User: The target is a putative restriction endonuclease domain-containing protein from Moraxella, possibly just one domain of it, and the starting design is a minibinder.

Target: MNCDVDNKMTTQEFLAMLQNSDKDKRTELINGQMVQIAPMKPRQAKLIVNCANLITTHLYNQKSSCFCFTKMICKIDEHNCPQPDILVVCNDSVHGELLAHPTVVGEIFSSNRSNDMKKLARYKKCPSIFEILMIEQNKMQITLHKKTKWGNGRMRLIMQASVFI

Starting design: LSKYFPIEVAVRILLSMAGIDSEELYDKLVAEYIELVKNGYRILSLSLDEKGIKLSAEKEEEN

Modelled complex:
């Protein structure tokens, strides 16, 4: 489904509407559409805490200026304000009212698979995002997307390898 | 020498999800990652099934 420019909500409109929303319901803005976030289950919540602990510990050990957040709305463009499960921000916007220019985003896959794929597509186009972490806890799988030096504007031959331990 | 999300963290997350508390397995996985990176591979995923822990990686054809 293509995004309809005439029906796309802007980040500014979305944030204004959030001021009047039910605080017990969380939403995000994906391709100009408000998407309600499903209530978190205990297994997912535990995994988020474990991820945030490990990432935060790593950042502190590296004396990094970056901070890890969980479940915070972050602006990535004028029609996309996702609320990723894991968010790392490394700039002055850490002190602002709205987080922006994320460096790392992490998602634990939910029952809304279509929305997850839309979010991944937008993350890959965000200039500030260097790493995308995708966790499929039902498959015991972690997928890592890292930014390349060159965009996806050409076809390349890719050799694959698997190592079992 | 990791920046924001090193493989060490990813391995710890996977082992935690699996309920595995083994420093030996952690060390082996990190060592395999390092070897793959030295050979020009980029790790795509880590997973666990009945065959064991799988590191999947890709390498672009060298020009």
């Amino acid at each position: 489904m293509n995004c309809d420019v005439d029906n796309k909500m802007t980040t500014q409109e979305f944030l204004a509407m959030l001021q009047n929303s039910d605080k017990d319901k969380r939403t995000e803005l994906i391709n100009g559409q408000m998407v309600q976030i499903a209530p978190m289950k205990p297994r997912q919540a535990k995994l988020i805490v474990n991820c945030a602990n490990l990432i935060t510990t790593h950042l502190y050990n590296q004396k990094s200026s970056c901070f890890c957040f969980t479940k915070m709305i972050c602006k990535i463009d004028e029609h996309n304000c996702p609320q990723p499960d894991i968010l790392v921000v490394c700039n002055d916007s850490v002190h602002g009212e709205l987080l922006a220019h994320p460096t790392v985003v992490g998602e634990i896959f939910s029952s809304n698979r279509s929305n997850d794929m839309k979010k991944l597509a937008r993350y890959k186009k965000c200039p500030s995002i260097f790493e995308i972490l995708m966790i499929e806890q039902n498959k015991m799988q972690i997928t890592l997307h890292k930014k390349t030096k060159w965009g996806n504007g050409r076809m390349r031959l890719i050799m694959q390898a698997s190592v079992f331990i | 020498l990791s920046k924001y999300f090193p493989i060490e963290v990813a391995v710890r997350i996977l082992l935690s999800m699996a309920g595995i508390d083994s420093e030996e397995l952690y060390d082996k996985l990190v060592a395999e990652y390092i070897e793959l990176v030295k050979n020009g591979y980029r790790i795509l995923s880590l997973s666990l099934d009945e065959k064991g822990i799988k590191l999947s990686a890709e390498k672009e054809e060298e020009n």

How does the binder sit?

Reply: All structures and outcomes here come from computation, and none has been checked by experiment. The binder's first helix lays Phe5, Val9, Ile13 and Met17 on a hydrophobic target surface that includes Leu54, Ile55, Leu133 and Ile142. Its first strand pairs through backbone hydrogen bonds with the target's Met140 to Leu144, and its second with the target's Leu157 to Ile165.

User: The first trial swaps the binder's alanine 10 to serine and leucine 25 to isoleucine. What happens to binding?

Reply: It is predicted to improve, making this the best design so far. In the first helix, Ala10 only grazes target Ile142, while the slightly larger Ser10 also brushes Leu133 and Leu144. In the second helix, Ile25 gives up leucine's faint contact with target Ile165. Neither swap can be credited separately.

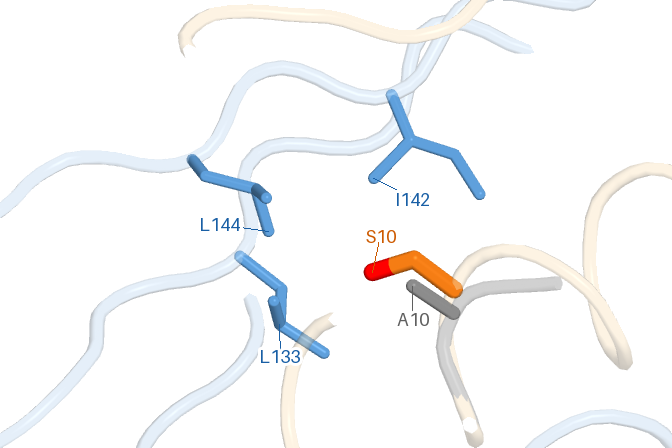
Alanine 10 to serine near target Leu133, Ile142 and Leu144, with the old side chain gray, the new one orange and target residues blue. Throughout, dashed lines are the polar contacts of just the one model drawn; the text counts only contacts that most of the models share.

User: Quick check on leucine 36 to proline: gain, loss or wash?

Reply: A predicted gain, and Pro36 is carried forward. Neither side chain at this loop position touches the target consistently in this comparison. The binder shifts, however, bringing its Ile7, Leu29 and Tyr33 against target Leu144, Val163 and Met159, respectively. Proline restricts the backbone, so it may help indirectly by shaping the loop.

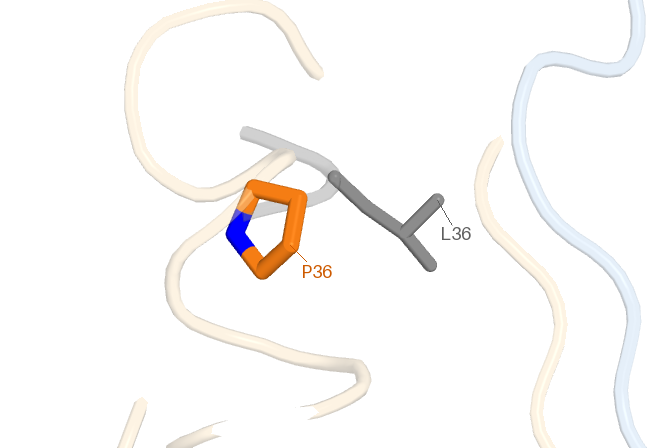
Leucine 36 to proline, with the old binder laid onto the new pose and no target residue near enough to draw.

User: Should swapping serine 10 to alanine make it bind worse than the best design so far?

Reply: No, the prediction is about the same, so Ser10 stays. Alanine loses the light contacts with target Leu133 and Leu144 and still grazes Ile142. The serine hydroxyl apparently adds little in this hydrophobic spot.

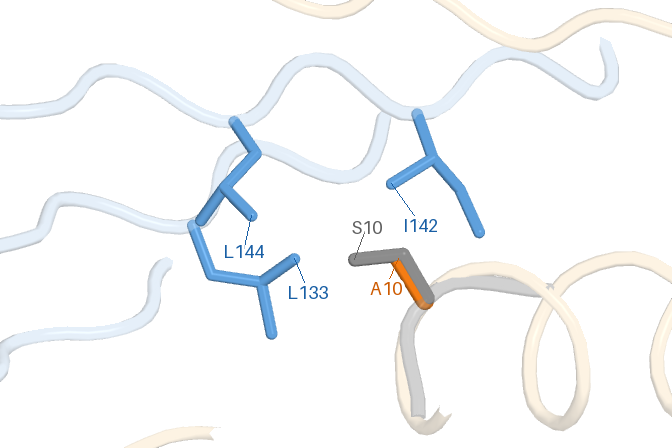
Serine 10 to alanine beside target Leu133, Ile142 and Leu144.

User: With leucine 48 to methionine and leucine 55 to histidine, is the binder stronger or weaker?

Reply: Neither; it is predicted to bind equivalently, and the swaps are not kept. The pose changes, though. In the first strand, Leu48 pairs with and packs against target Met140, whereas Met48 pairs with Ser162 and Phe164 and rests on Val163. In the second, His55 loses leucine's contacts with target Met159 and Ala161. The new arrangement may offset those losses.

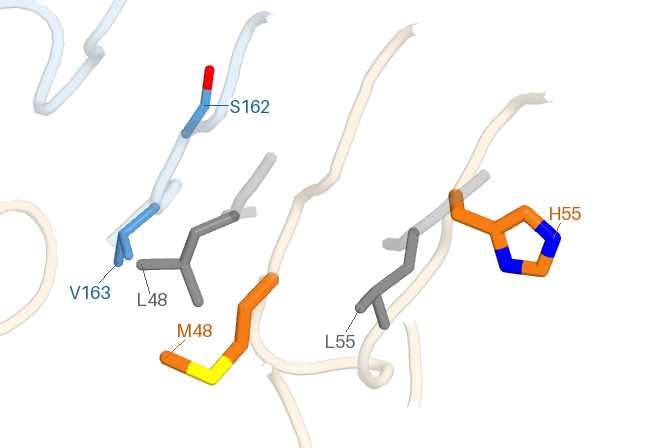
Leucine 48 to methionine and leucine 55 to histidine near target Ser162 and Val163, with the old binder overlaid on the new pose.

User: Is it correct that leucine 44 to isoleucine with leucine 48 to methionine outperforms the best design so far?

Reply: No, it is predicted to underperform badly. Both first-strand positions keep their backbone hydrogen bonds, and Ile44 adds contact with target Met155. But Met48 lacks leucine's packing against target Met140, and binder Phe5 loses target Val104 and Glu131. This trial cannot divide the cost between the swaps.

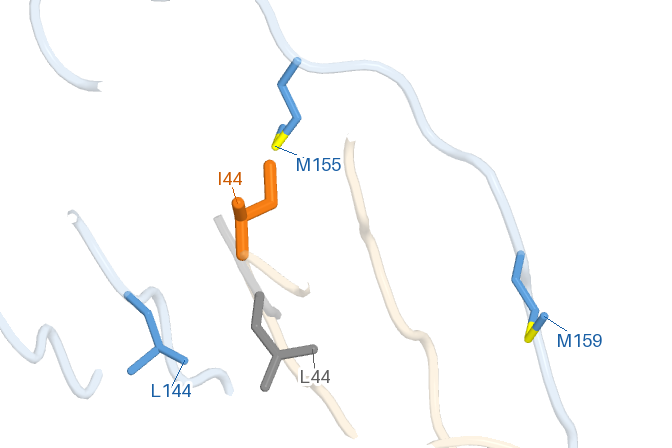
Leucine 44 to isoleucine among target Leu144, Met155 and Met159.

User: Does glutamate 58 to isoleucine improve affinity?

Reply: No, predicted affinity drops sharply. In the second strand, Glu58 lies against target Met155 and Leu157, as the carbon portion of a glutamate can. Ile58 only skims Met155, and binder Ile7 and Tyr41 lose target Leu144. A more hydrophobic side chain does not automatically pack better.

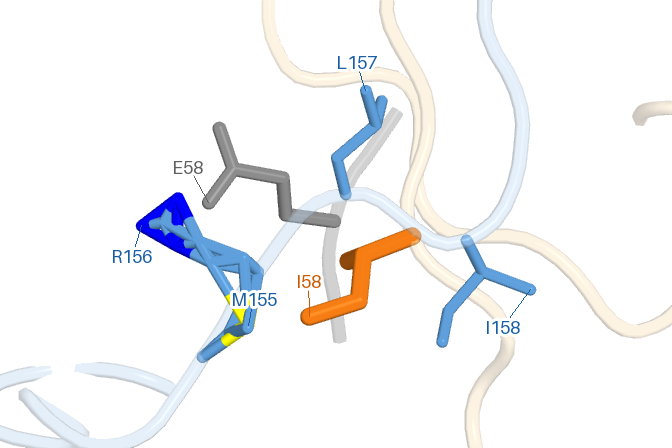
Glutamate 58 to isoleucine beside target Met155, Arg156, Leu157 and Ile158.

User: What happens to binding with leucine 48 to methionine alone?

Reply: It is predicted to deteriorate greatly. The backbone bond to target Met140 survives, but the side-chain packing goes. Branched leucine seems to suit this pose better than flexible methionine, whose level result alongside His55 comes with a different pose.

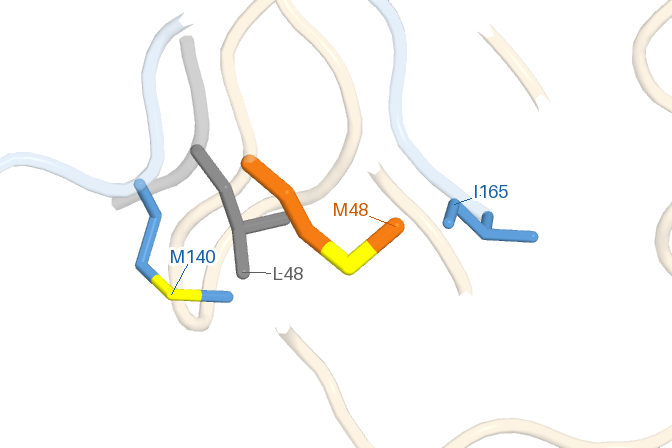
Leucine 48 to methionine near target Met140 and Ile165.

User: Phenylalanine 5 to tyrosine with glycine 52 to alanine: gain, loss or wash?

Reply: A large predicted loss. Tyr5 keeps the first helix's contacts with target Ile55, Val104, Leu133 and Leu144 but drops Glu131. In the second strand, Ala52 packs against target Phe164, where glycine only brushes Val163 and Ile165. Burying a hydroxyl could be costly, as could losing glycine's backbone freedom, but the trial cannot separate them.

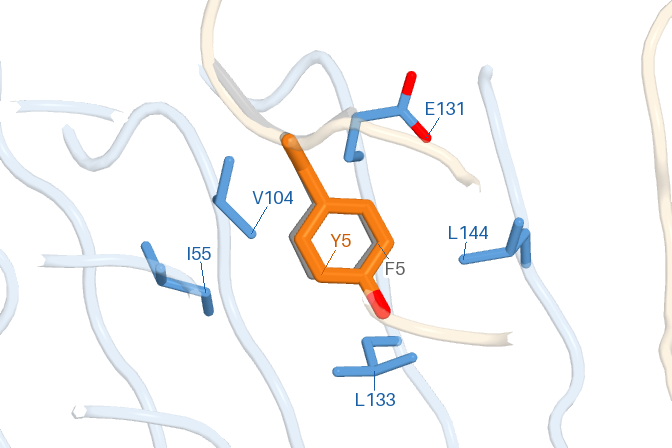
Phenylalanine 5 to tyrosine among target Ile55, Val104, Glu131, Leu133 and Leu144.

User: Should glutamate 8 to tyrosine bind worse than the best design so far?

Reply: Yes, far worse in the prediction. Neither side chain at this first-helix position has a lasting target contact, so direct contacts do not explain it. Nearby, binder Tyr4 loses target Cys66, Cys90 and Thr103, while Phe5 gains target His58.

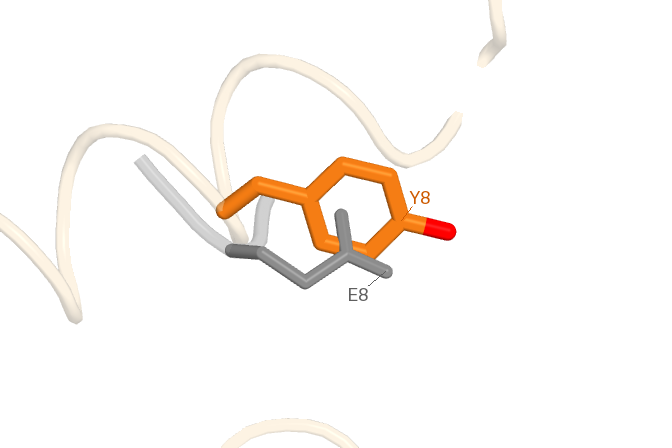
Glutamate 8 to tyrosine, with no target residue close enough to show.

User: Do glutamate 8 to tyrosine and glutamate 58 to isoleucine together give a stronger or weaker binder?

Reply: A stronger one, by prediction, and it becomes the best design so far, although each swap alone fares far worse. Tyr8 now brushes target His58, and Ile58 packs against target Met155 and Leu157 as glutamate does. Binder Pro6 gains target Val104 and Glu131, and binder Lys38 gains a backbone hydrogen bond to target Lys146. Tyr4 loses the same contacts as with Tyr8 alone. The swaps appear to depend on each other, for reasons the contacts leave unclear.

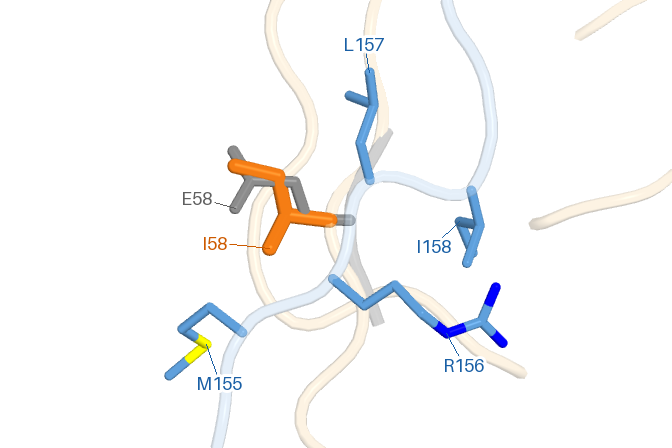
Glutamate 58 to isoleucine alongside target Met155, Arg156, Leu157 and Ile158.

User: Is it correct that arginine 12 to tyrosine outperforms that design?

Reply: No, it is predicted to fall far short. Tyr12 keeps arginine's contact with target Leu54 and adds Asn50, but further back along the helix, Pro6 loses target Val104 and Glu131, and Ile7 loses target Leu144. The rigid ring may unseat the helix where flexible arginine adapts.

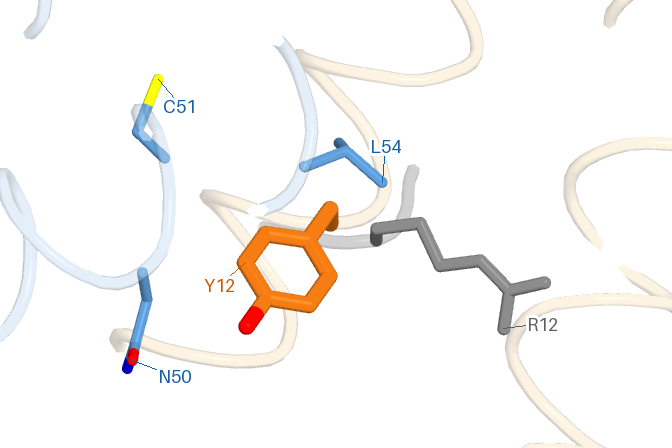
Arginine 12 to tyrosine near target Asn50, Cys51 and Leu54.

User: Does affinity improve with leucine 44 to valine and alanine 57 to lysine?

Reply: No, predicted affinity falls steeply, and no reliable pose emerges. Before the swaps, Leu44 pairs with and packs against target Leu144, and Ala57 does likewise with target Ile158 and Met159. Shortening one side chain or putting a long, charged one in the other's hydrophobic site could each disturb the strands, but that remains conjecture.

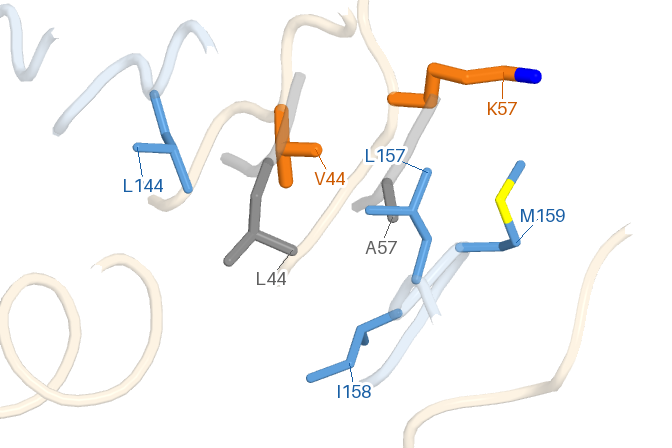
Leucine 44 to valine and alanine 57 to lysine, with target Leu144, Leu157, Ile158 and Met159.

User: What happens to binding with leucine 55 to asparagine?

Reply: It is predicted to weaken greatly. Asn55 loses both the packing against target Met159 and the backbone bond to Ala161, and the binder shifts. Leucine probably helps hold this strand alignment. The variant with His55 loses the same contacts, but also carries Met48, which finds other partners.

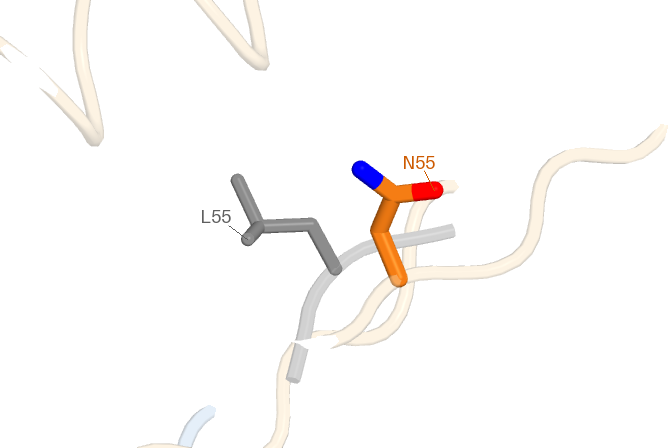
Leucine 55 to asparagine, with the old binder overlaid on the new pose and no target residue within drawing range.

User: Leucine 44 to isoleucine alone: gain, loss or wash?

Reply: A predicted loss. Ile44 retains the backbone bond to target Leu144 but not the side-chain packing, and binder Ile7 loses that residue too. Isoleucine branches closer to the backbone, which may fit less well here.

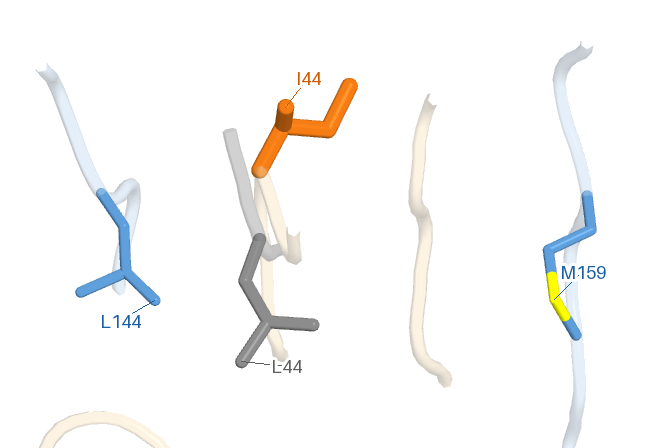
Leucine 44 to isoleucine beside target Leu144 and Met159.

User: Should valine 9 to isoleucine with leucine 48 to asparagine bind worse than the best design so far?

Reply: Yes, it is predicted to be far worse, and its placement is too uncertain to read new contacts. Val9 normally nestles against target Leu54, Ile55 and His58, and Leu48 against target Met140. Crowding at the first site or polarity at the second could be responsible.

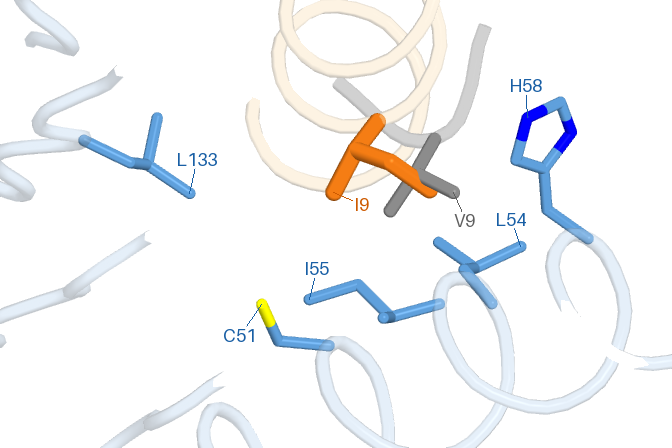
Valine 9 to isoleucine among target Cys51, Leu54, Ile55, His58 and Leu133.

User: Lysine 51 to arginine with leucine 55 to alanine: stronger or weaker?

Reply: Weaker, according to the prediction. The pose shifts, and the light loop contacts at position 51 slide from around target Phe164 toward Gln160 and Ala161. Ala55 lacks leucine's packing, and its backbone bond moves from target Ala161 to Met159. That suggests slipped strand pairing, though neither swap is isolated.

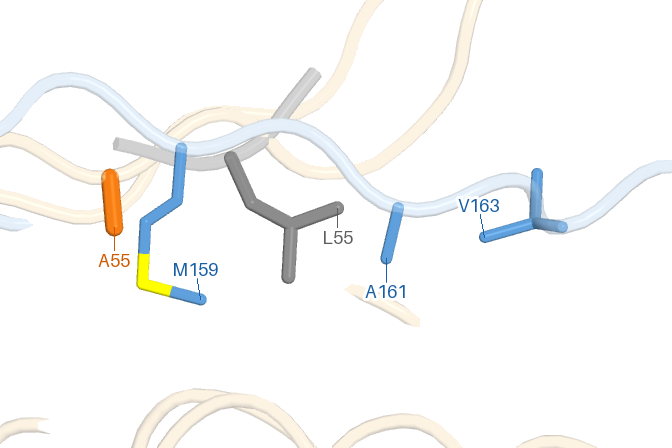
Leucine 55 to alanine near target Met159, Ala161 and Val163, with the old binder laid onto the new pose.

User: Which design is best overall, and what does this target want?

Reply: The best carries Tyr8, Ser10, Ile25, Pro36 and Ile58. It is predicted to bind far better than the start, with a confidently modelled interface.

Final design: LSKYFPIYVSVRILLSMAGIDSEEIYDKLVAEYIEPVKNGYRILSLSLDEKGIKLSAIKEEEN

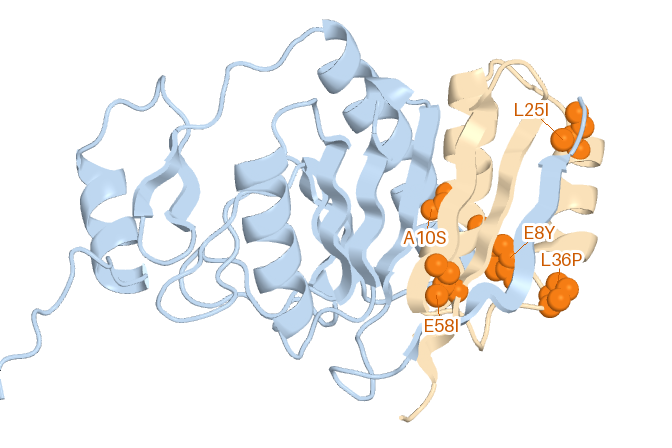
The final complex, with the target pale blue, the binder pale orange and side chains that differ from the start as orange spheres.

The predictions favor a hydrophobic helix face combined with backbone pairing along both strands. On the binder's helix, aromatic Phe5 and aliphatic Val9, Ile13 and Met17 cover the target's nonpolar surface. Position 10 accepts small serine or alanine, and position 12 prefers arginine to tyrosine.

On the strands, the predictions favor leucine at binder positions 44, 48 and 55, against target Leu144, Met140 and Met159, respectively. Small Ala57 sits against target Ile158 and Met159, and binder Glu61 forms a salt bridge with target Arg156. Proline is favored in the loop at position 36, apparently through its effect on the pose.

They argue against replacing those strand leucines, since even isoleucine at 44 or methionine at 48 alone loses packing, as does polar asparagine at 55. They also disfavor introducing Tyr8 or Ile58 singly, as these help only as a pair.